The target was a RES domain-containing protein from a hydrothermal vent metagenome, possibly a single domain of it: MNDYYYHRASPLEAGFFESDVSLKDLSENKSKASQVYLPEPVHLKLLDDIDYQSLEDILFTPLSLIRNDVLNSLLSINLYQTQFLPVDIEQDERFSEDYFILYNYNMIPSKEAIVQTEKDSNTVNKKINWDNLAKRPLDQRMLFYIENEPNITIVHQSIKEIFNEAEIEWDFIKMT

The starting binder was a nanobody of 112 residues, numbered sequentially along the chain: EVQLVESGGGLVQAGGSLRLSCVASGITIDDRDLAWYRQPPGNERDWVATITPKGTYYADSVKGRFTVSRDNAKNTLYLQMNSLEPEDTATYYCWDFKNFIWGQGTLVTVSS

Here is the predicted structure of the unmutated complex.
């Protein structure tokens, strides 16, 4: 069975941290489907009015931040073209290493992933070509994004099953 | 089968207003995550606005000038664009997250 999900990320989650050039650079690099080499952890400063203890296991910003226990659950599988980047979170001179960036650069090209549909002679819509996507090996379609849409992460049901078994709370919406 | 049809684009003077429409069929737009994206000539597609059951969200570049809304009775998503600038010139696309589908788009040209 090949059900896919997207995460309903709130843009408000993107406002948890002070503006950071490293996050912007990584987001731009993700748009180009390139792996990264970072000699040091990404440093993020949490805004003063955010309660660190209330942060969720997964924070979906332009880049996904995952807590260490979420990372541990994902290590049981090989995620294609994915890096886990260490993060230092600072707030009020307190530092935390509880989170990693799940940096997924597994981009599926539009030519492969998108099909035009024609309902009548005057309209043409574009949507995901699920049948063509299913021709990829499963490991290459567990966690991905589509060309030109790096901020919309799509996960296969196998990831949902791992999160359910680990009792990790998440807000994924089943795609059709 | 799901279909989205954008309309309402055209030529408008800087400082003007325009309302775009996106008529949906094959789905009901009530309680759905929907968005407007735009693609300026020769540039990458940019997110503009999103409407979900939790609220509405806007890119910084349009906040305060654009408003996304929906009319469930007409199964139509709207984008009200005020105080238009030449930088708003683009083809605008209506987007349904659940089906990952969008239409042909509607062209907006803002002249100085």
């Amino acid at each position: 069975m090949n059900d896919y999900y997207y995460h309903r990320a709130s843009p408000l989650e993107a406002g948890f941290f002070e503006s950071d050039v490293s996050l912007k650079d990584l987001s731009e690099n993700k748009s180009k489907a390139s792996q990264v080499y970072l000699p040091e952890p990404v440093h993020l400063k949490l805004l003063d009015d955010i309660d660190y203890q209330s942060l969720e296991d997964i924070l979906f910003t332009p880049l996904s931040l995952i807590r260490n226990d979420v990372l541990n659950s994902l290590l049981s599988i090989n995620l294609y073209q994915t890096q886990f980047l260490p993060v230092d979170i600072e707030q009020d001179e307190r530092f935390s290493e509880d989170y990693f960036i799940l940096y997924n650069y597994n981009m599926i090209p539009s030519k492969e992933a998108i099909v035009q549909t024609e309902k009548d002679s005057n309209t043409v819509n574009k949507k995901i070509n699920w049948d063509n996507l299913a021709k990829r090996p499963l490991d290459q379609r567990m966690l991905f994004y589509i060309e030109n849409e790096p901020n919309i992460t799509i996960v296969h049901q196998s990831i949902k099953e791992i999160f359910n078994e680990a009792e990790i709370e998440w807000d994924f919406i089943k795609m059709t | 089968e799901v279909q989205l049809v954008e309309s309402g684009g055209g030529l408008v003077q800087a400082g003007g207003s325009l309302r775009l429409s996106c008529v949906a069929s094959g789905i009901t737009i009530d309680d759905r995550d929907l968005a407007w994206y735009r693609q300026p000539p020769g540039n990458e597609r940019d997110w503009v606005a999103t409407i979900t059951p939790k609220g509405t969200y806007y890119a910084d570049s349009v906040k305060g000038r654009f408003t996304v809304s929906r009319d469930n009775a007409k199964n139509t998503l709207y984008l009200q664009m005020n105080s238009l600038e030449p930088e708003d010139t683009a083809t605008y696309y209506c987007w349904d997250f659940k089906n990952f589908i969008w239409g042909q788009g509607t062209l907006v040209t803002v002249s100085s």

The site combined the target's Y6, R8 and P11 with a hydrophobic patch formed by I128, I146, I152 and M175. Nearby lay E149, P150, the strand around K126 and the C-terminal T176. The nanobody began with D33 of CDR1 against Y6 and R8, CDR2 near P11, and CDR3 across the patch, while framework residues reached toward K126 and its neighbours. All structures and effects on binding described here were a model's plausible estimates, and none was measured.

The first variant changed P to V at position 53, in CDR2, and the predicted interaction was weakened. Both side chains only grazed the target's R8. Elsewhere, the binder's W95 lost its packing against E149 and its K98 lost packing against T176. Its R45 came near the like charge of K126, although its Q104 gained a hydrogen bond to the backbone of N122. Proline restricts the backbone, so replacing it may have altered the loop's shape. The starting sequence remained the best design so far.

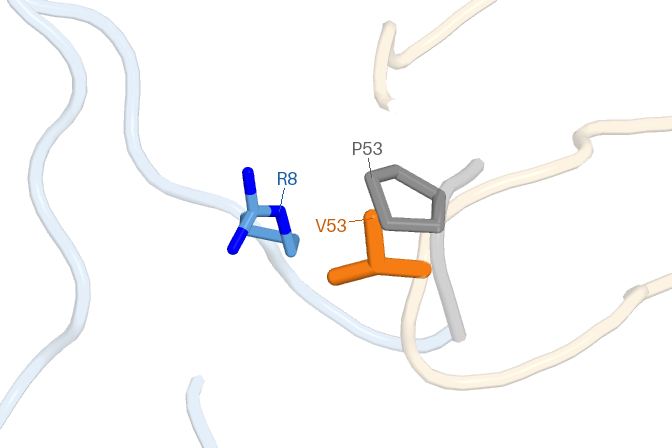
P to V at position 53 beside the target's R8, with the old side chain gray, the new one orange and target residues blue. The close-ups each come from a single predicted structure, whose polar contacts are dashed; a bond that most other predictions lack is treated as absent in the text.

N to S at position 99, in CDR3, received a neutral verdict from the prediction. Asparagine had made a hydrogen bond to the target's T176, whereas the shorter serine only brushed T176 and K127. That bond apparently contributed little, as is common where water can supply an equivalent partner. The mutation was not kept.

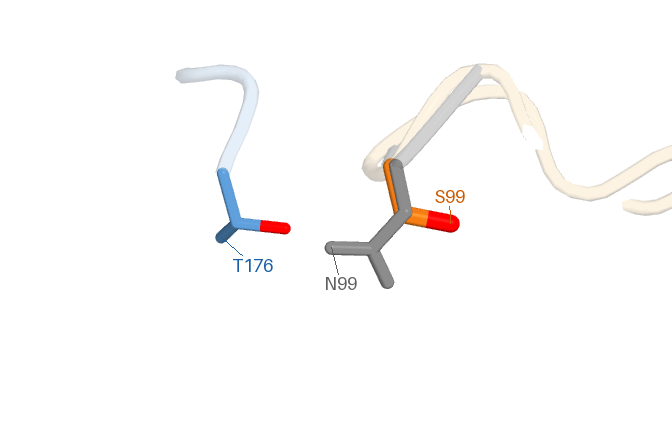
N to S at position 99, with the target's T176.

With Y to H at position 57, in CDR2, predicted affinity was maintained. Tyrosine had packed against the target's P11, and histidine lay against the adjacent L12 instead. One flat aromatic ring seemed able to stand in for another on this surface, but without an advantage, so tyrosine stayed.

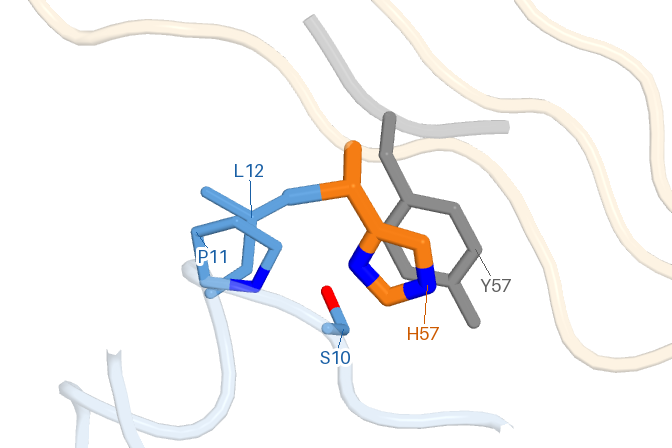
Y to H at position 57, with the target's S10, P11 and L12.

As a result of G to K at position 55, also in CDR2, the modelled interaction was reinforced. Neither residue made steady contact with the target, so direct contacts did not explain the gain. The interface did change elsewhere: the binder's Y37 and W95 settled against P150, and its T52 against R8. In exchange, its L4 and V5 lost contacts with N125 and T123, and its R45 lost a salt bridge to E149. Replacing a flexible glycine may have changed how the loop, and hence the nanobody, was seated. This variant became the best design so far.

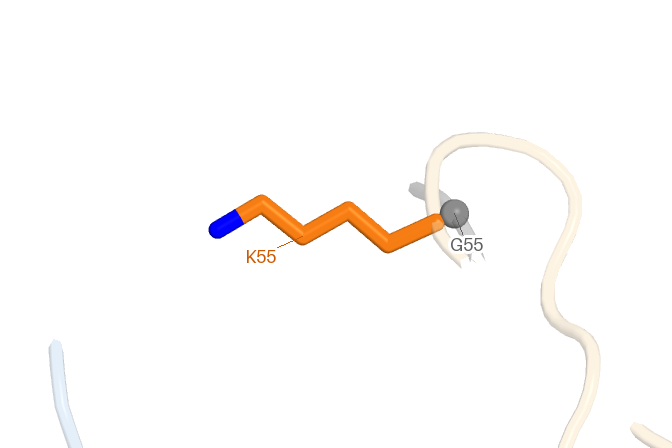
G to K at position 55, with the old binder laid onto the new pose and no target residue close enough to be drawn.

For P to Y at position 53, the computed verdict was a large loss. Proline had scarcely touched the target's R8, yet with tyrosine the nanobody could not be placed with confidence, leaving no reliable contacts to interpret. As with valine, losing proline's backbone restraint was a possible cause, perhaps compounded by the bulky ring. The mutation was discarded.

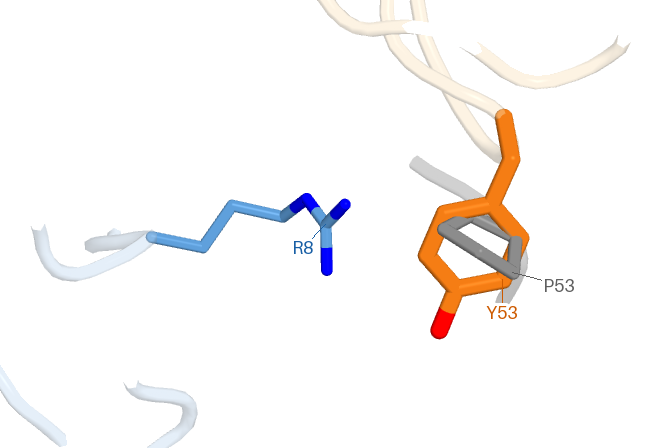
P to Y at position 53, with the target's R8.

After Y to R at position 57, predicted affinity worsened sharply. In the best design so far, tyrosine rested on the target's S10 and P11, while the arginine variant had no dependable binding mode. Aromatic faces pack well against proline rings, and a long, flexible, charged side chain was probably a poor substitute. Tyrosine was retained.

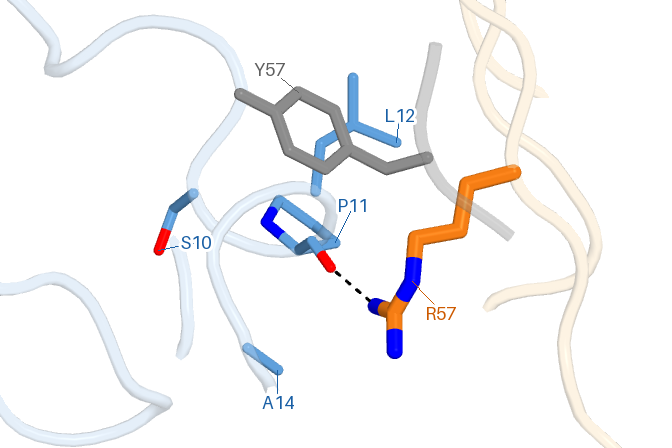
Y to R at position 57, with the target's S10, P11, L12 and A14.

Owing to F to S at position 100, in CDR3, the predicted interaction was severely undermined. Phenylalanine had packed among the target's I114, I128, I146, E149 and M175. Serine touched only I128, with which it also formed a backbone hydrogen bond. The nanobody shifted, gaining some framework contacts but losing the packing of its D33 on R8 and of its Y37 and W95 on P150. A small polar residue presumably left the hydrophobic patch unfilled, and the variant was set aside.

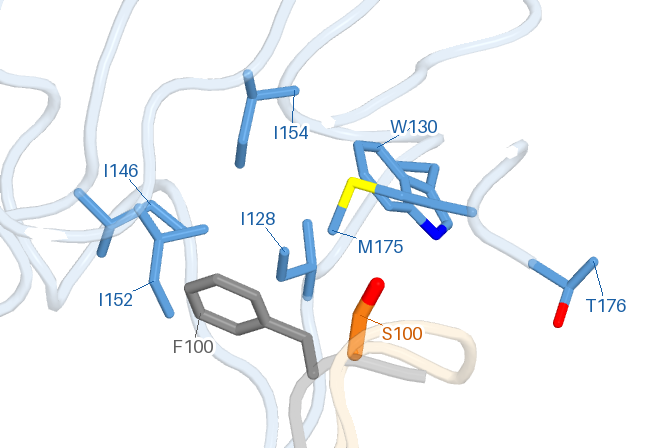
F to S at position 100, with the target's I128, W130, I146, I152, I154, M175 and T176.

The mutation T to Q at position 52, in CDR2, was computed to be a gain. Glutamine preserved threonine's packing against the target's R8 and added a hydrogen bond to the backbone of A9. The binder's neighbouring P53 now packed against R8 as well. The longer side chain probably helped by carrying an amide to a backbone group that threonine had not reached. This variant, containing both K55 and Q52, became the best design so far.

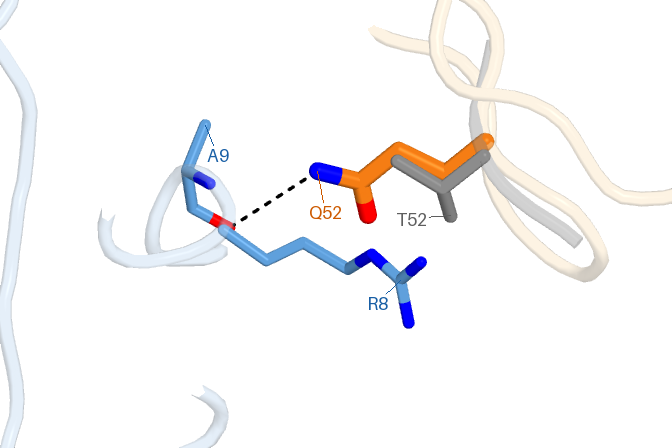
T to Q at position 52, with the target's R8 and A9.

When W was changed to K at position 95, in CDR3, expected affinity fell steeply. Tryptophan had covered the target's P150 and I152. Lysine still touched I152 and formed a salt bridge with E149, but no longer packed on P150. The binder's Y37 also left P150, and its W102 lost a hydrogen bond to E149. The new charge pair apparently could not replace a broad nonpolar surface, so tryptophan stayed.

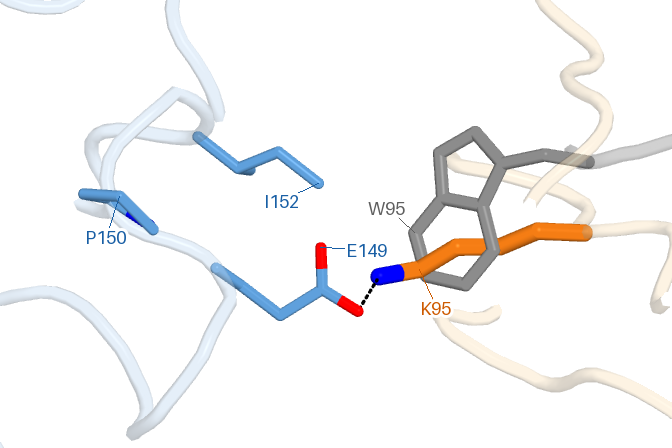
W to K at position 95, with the target's E149, P150 and I152.

Following N to T at position 99, the modelled interaction was strengthened. Like serine, threonine gave up the hydrogen bond to the target's T176, and it made only glancing contact with K127, I128 and T176. Beside it, the binder's K98 moved its packing from K174 and T176 to I173, and its F100 lost contact with I114. These changes offered no clear explanation. Since serine had been neutral, though in an earlier background, threonine's extra methyl branch may have favored a useful CDR3 conformation. T99 joined K55 and Q52 in the best design so far.

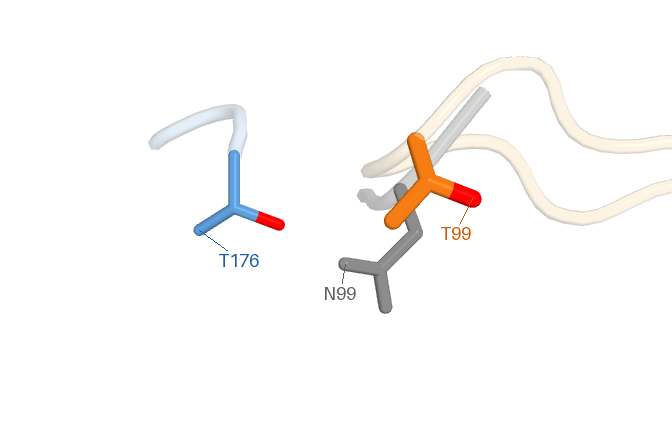
N to T at position 99, with the target's T176.

For F to Q at position 100, the prediction was a heavy loss. Phenylalanine had contacted the target's I128, I146, E149, I152, I154 and M175, of which glutamine retained only I128 and M175. The binder's packing on P150 and the bond from its Q52 to A9 also disappeared. Together with the serine variant, this suggested that the patch needed a large hydrophobic group, which even a longer polar side chain could not imitate. Phenylalanine was kept.

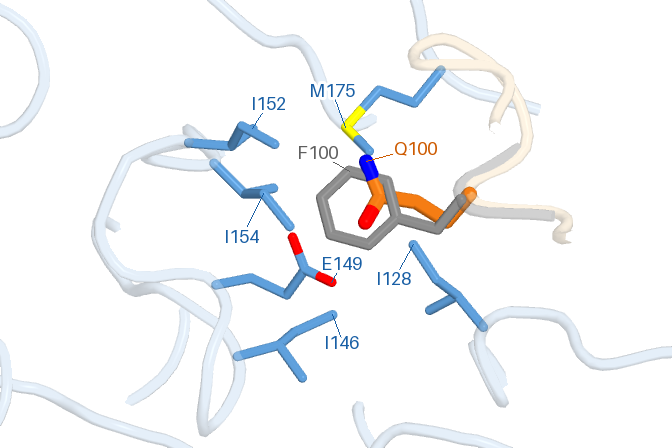
F to Q at position 100, with the target's I128, I146, E149, I152, I154 and M175.

With D to S at position 33, in CDR1, predicted affinity was greatly reduced. Aspartate had packed against the target's Y6 and R8, accepting a hydrogen bond from the tyrosine and forming a salt bridge with the arginine. The serine variant yielded no trustworthy complex. Being shorter and uncharged, serine probably could not serve both partners as the carboxylate had, and the mutation was rejected.

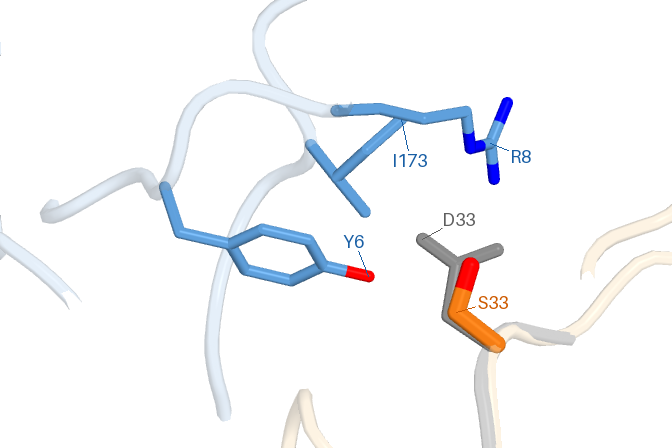
D to S at position 33, with the variant laid onto the earlier design's pose beside the target's Y6, R8 and I173.

Because of K to F at position 98, in CDR3, the computed interaction was badly undermined. Lysine had lain against the target's I173 while its backbone formed a hydrogen bond with that of T176. With phenylalanine, the nanobody's placement became uncertain. A rigid ring may have fitted poorly where a flexible chain had run along the target's C-terminal segment, or the positive charge may have mattered. Lysine remained.

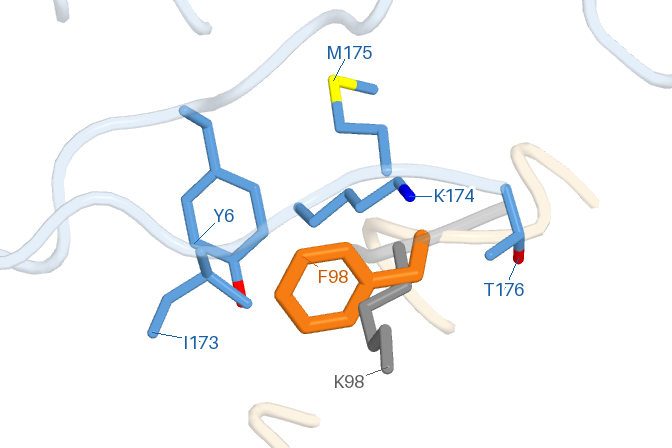
K to F at position 98, with the variant laid onto the earlier design's pose beside the target's Y6, I173, K174, M175 and T176.

The verdict on Y to N at position 57 was a large predicted loss. Asparagine only skimmed the target's P11, where tyrosine had packed on both S10 and P11. The binder's K55 gained a hydrogen bond to S10 and its R45 regained the salt bridge to E149, but the Q52 bond to A9 and the packing on P150 were lost. Of the replacements tried here, only histidine had been tolerated, albeit in the starting design, which pointed to a need for an aromatic ring. The variant was dropped.

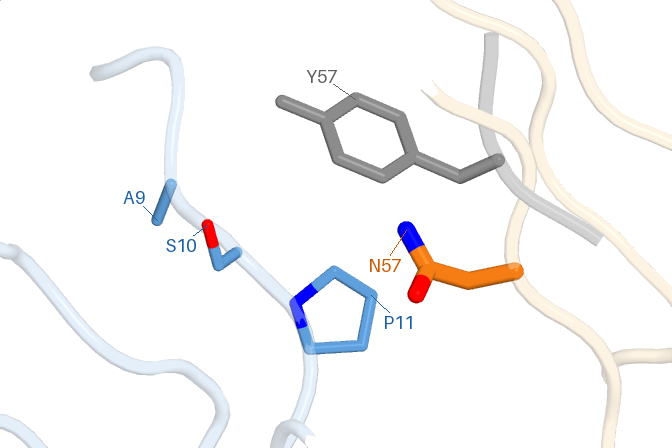
Y to N at position 57, with the target's A9, S10 and P11.

On changing W to A at position 95, modelled affinity declined substantially. Alanine made no lasting contact with the target, abandoning P150 and I152. The binder's Y37 again left P150, its K98 left I173 and its F100 left I154, while its R45 paired with E149. Both lysine and alanine thus suggested that the indole ring supplied packing of its own and supported the residues around it. Tryptophan was retained.

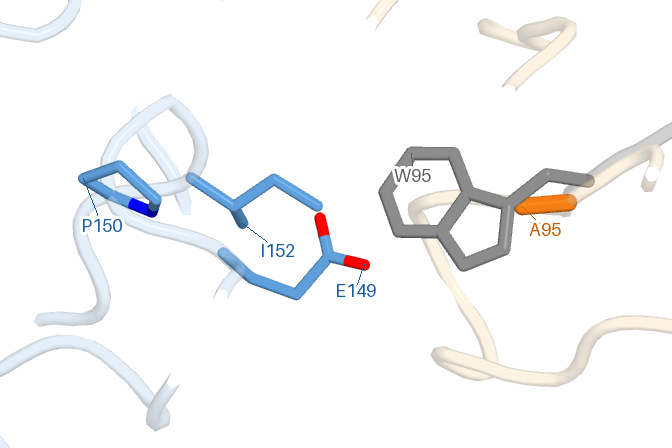
W to A at position 95, with the target's E149, P150 and I152.

Through F to G at position 97, in CDR3, the predicted interaction was much weakened. Phenylalanine had bridged the target's Y6 and I152, whereas glycine made only faint contact with Y6 and M175. The binder gained contacts around N125, but once more lost its packing on P150 and the Q52 bond to A9. Removing the ring probably left a gap between the two sides of the site, and glycine may also have loosened the loop. This mutation was not carried forward.

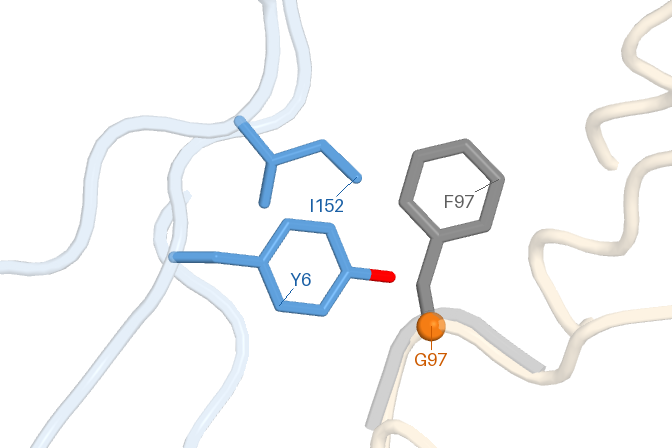
F to G at position 97, with the target's Y6 and I152.

For K to R at position 98, the computed verdict was neutral. Arginine preserved the packing against the target's I173 and the backbone hydrogen bond with T176, and added a hydrogen bond to the backbone of K174. The extra bond brought no evident benefit. In contrast with phenylalanine, either long, flexible, basic residue seemed to suit the position, and lysine stayed.

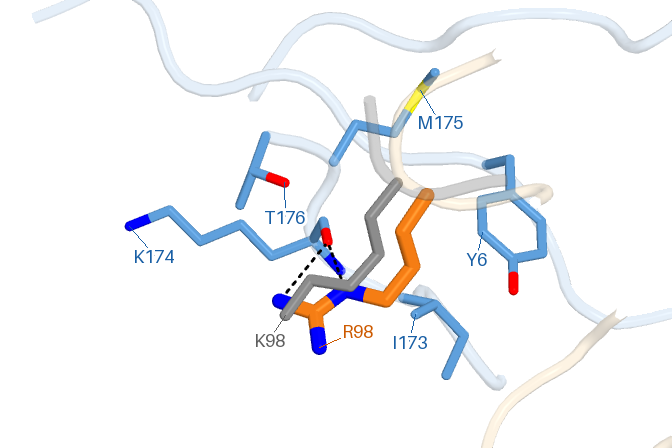
K to R at position 98, with the target's Y6, I173, K174, M175 and T176.

With P to L at position 53, expected affinity worsened. Leucine packed against the target's R8 as proline had, and the binder's K98 gained contact with K174, but the adjacent Q52 lost its hydrogen bond to A9. Valine, tyrosine and leucine had all fared worse than proline, consistent with proline holding CDR2 in a suitable shape. The mutation was not adopted.

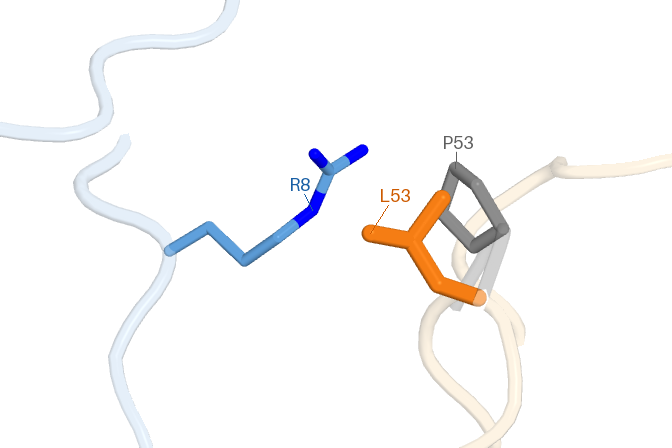
P to L at position 53, with the target's R8.

The best design overall carried T to Q at position 52, G to K at position 55 and N to T at position 99. It was predicted to bind far better than the starting nanobody, with a confidently modelled interface.

Its sequence was: EVQLVESGGGLVQAGGSLRLSCVASGITIDDRDLAWYRQPPGNERDWVATIQPKKTYYADSVKGRFTVSRDNAKNTLYLQMNSLEPEDTATYYCWDFKTFIWGQGTLVTVSS

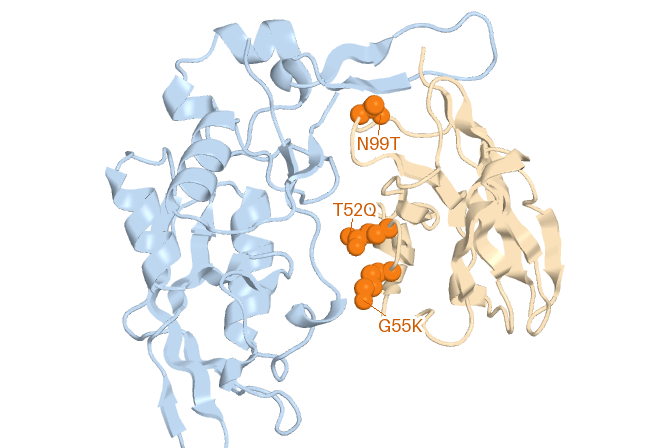
The whole final complex, with the target pale blue, the binder pale orange and the side chains that differ from the start shown as orange spheres.

Against this target, the predictions favored an interface carried by large aromatic side chains. The binder's F100 filled the hydrophobic patch around I128, I146, I152 and M175, its F97 spanned Y6 and I152, and its W95 covered P150 and I152, with its Y37 alongside on P150. At the other side of the site, they favored a carboxylate at binder position 33 for the target's Y6 and R8, glutamine at 52 to reach the backbone of A9, proline at 53, and an aromatic ring at 57 near P11. Position 98 suited lysine or arginine along the target's C-terminal segment. Lysine at 55 and threonine at 99 were also preferred, probably for indirect reasons.

The predictions disfavored replacing the aromatic residues with small or nonaromatic polar ones, removing the charge at 33, exchanging the proline at 53, or putting phenylalanine at 98. A salt bridge to the target's E149 never made up for lost aromatic packing.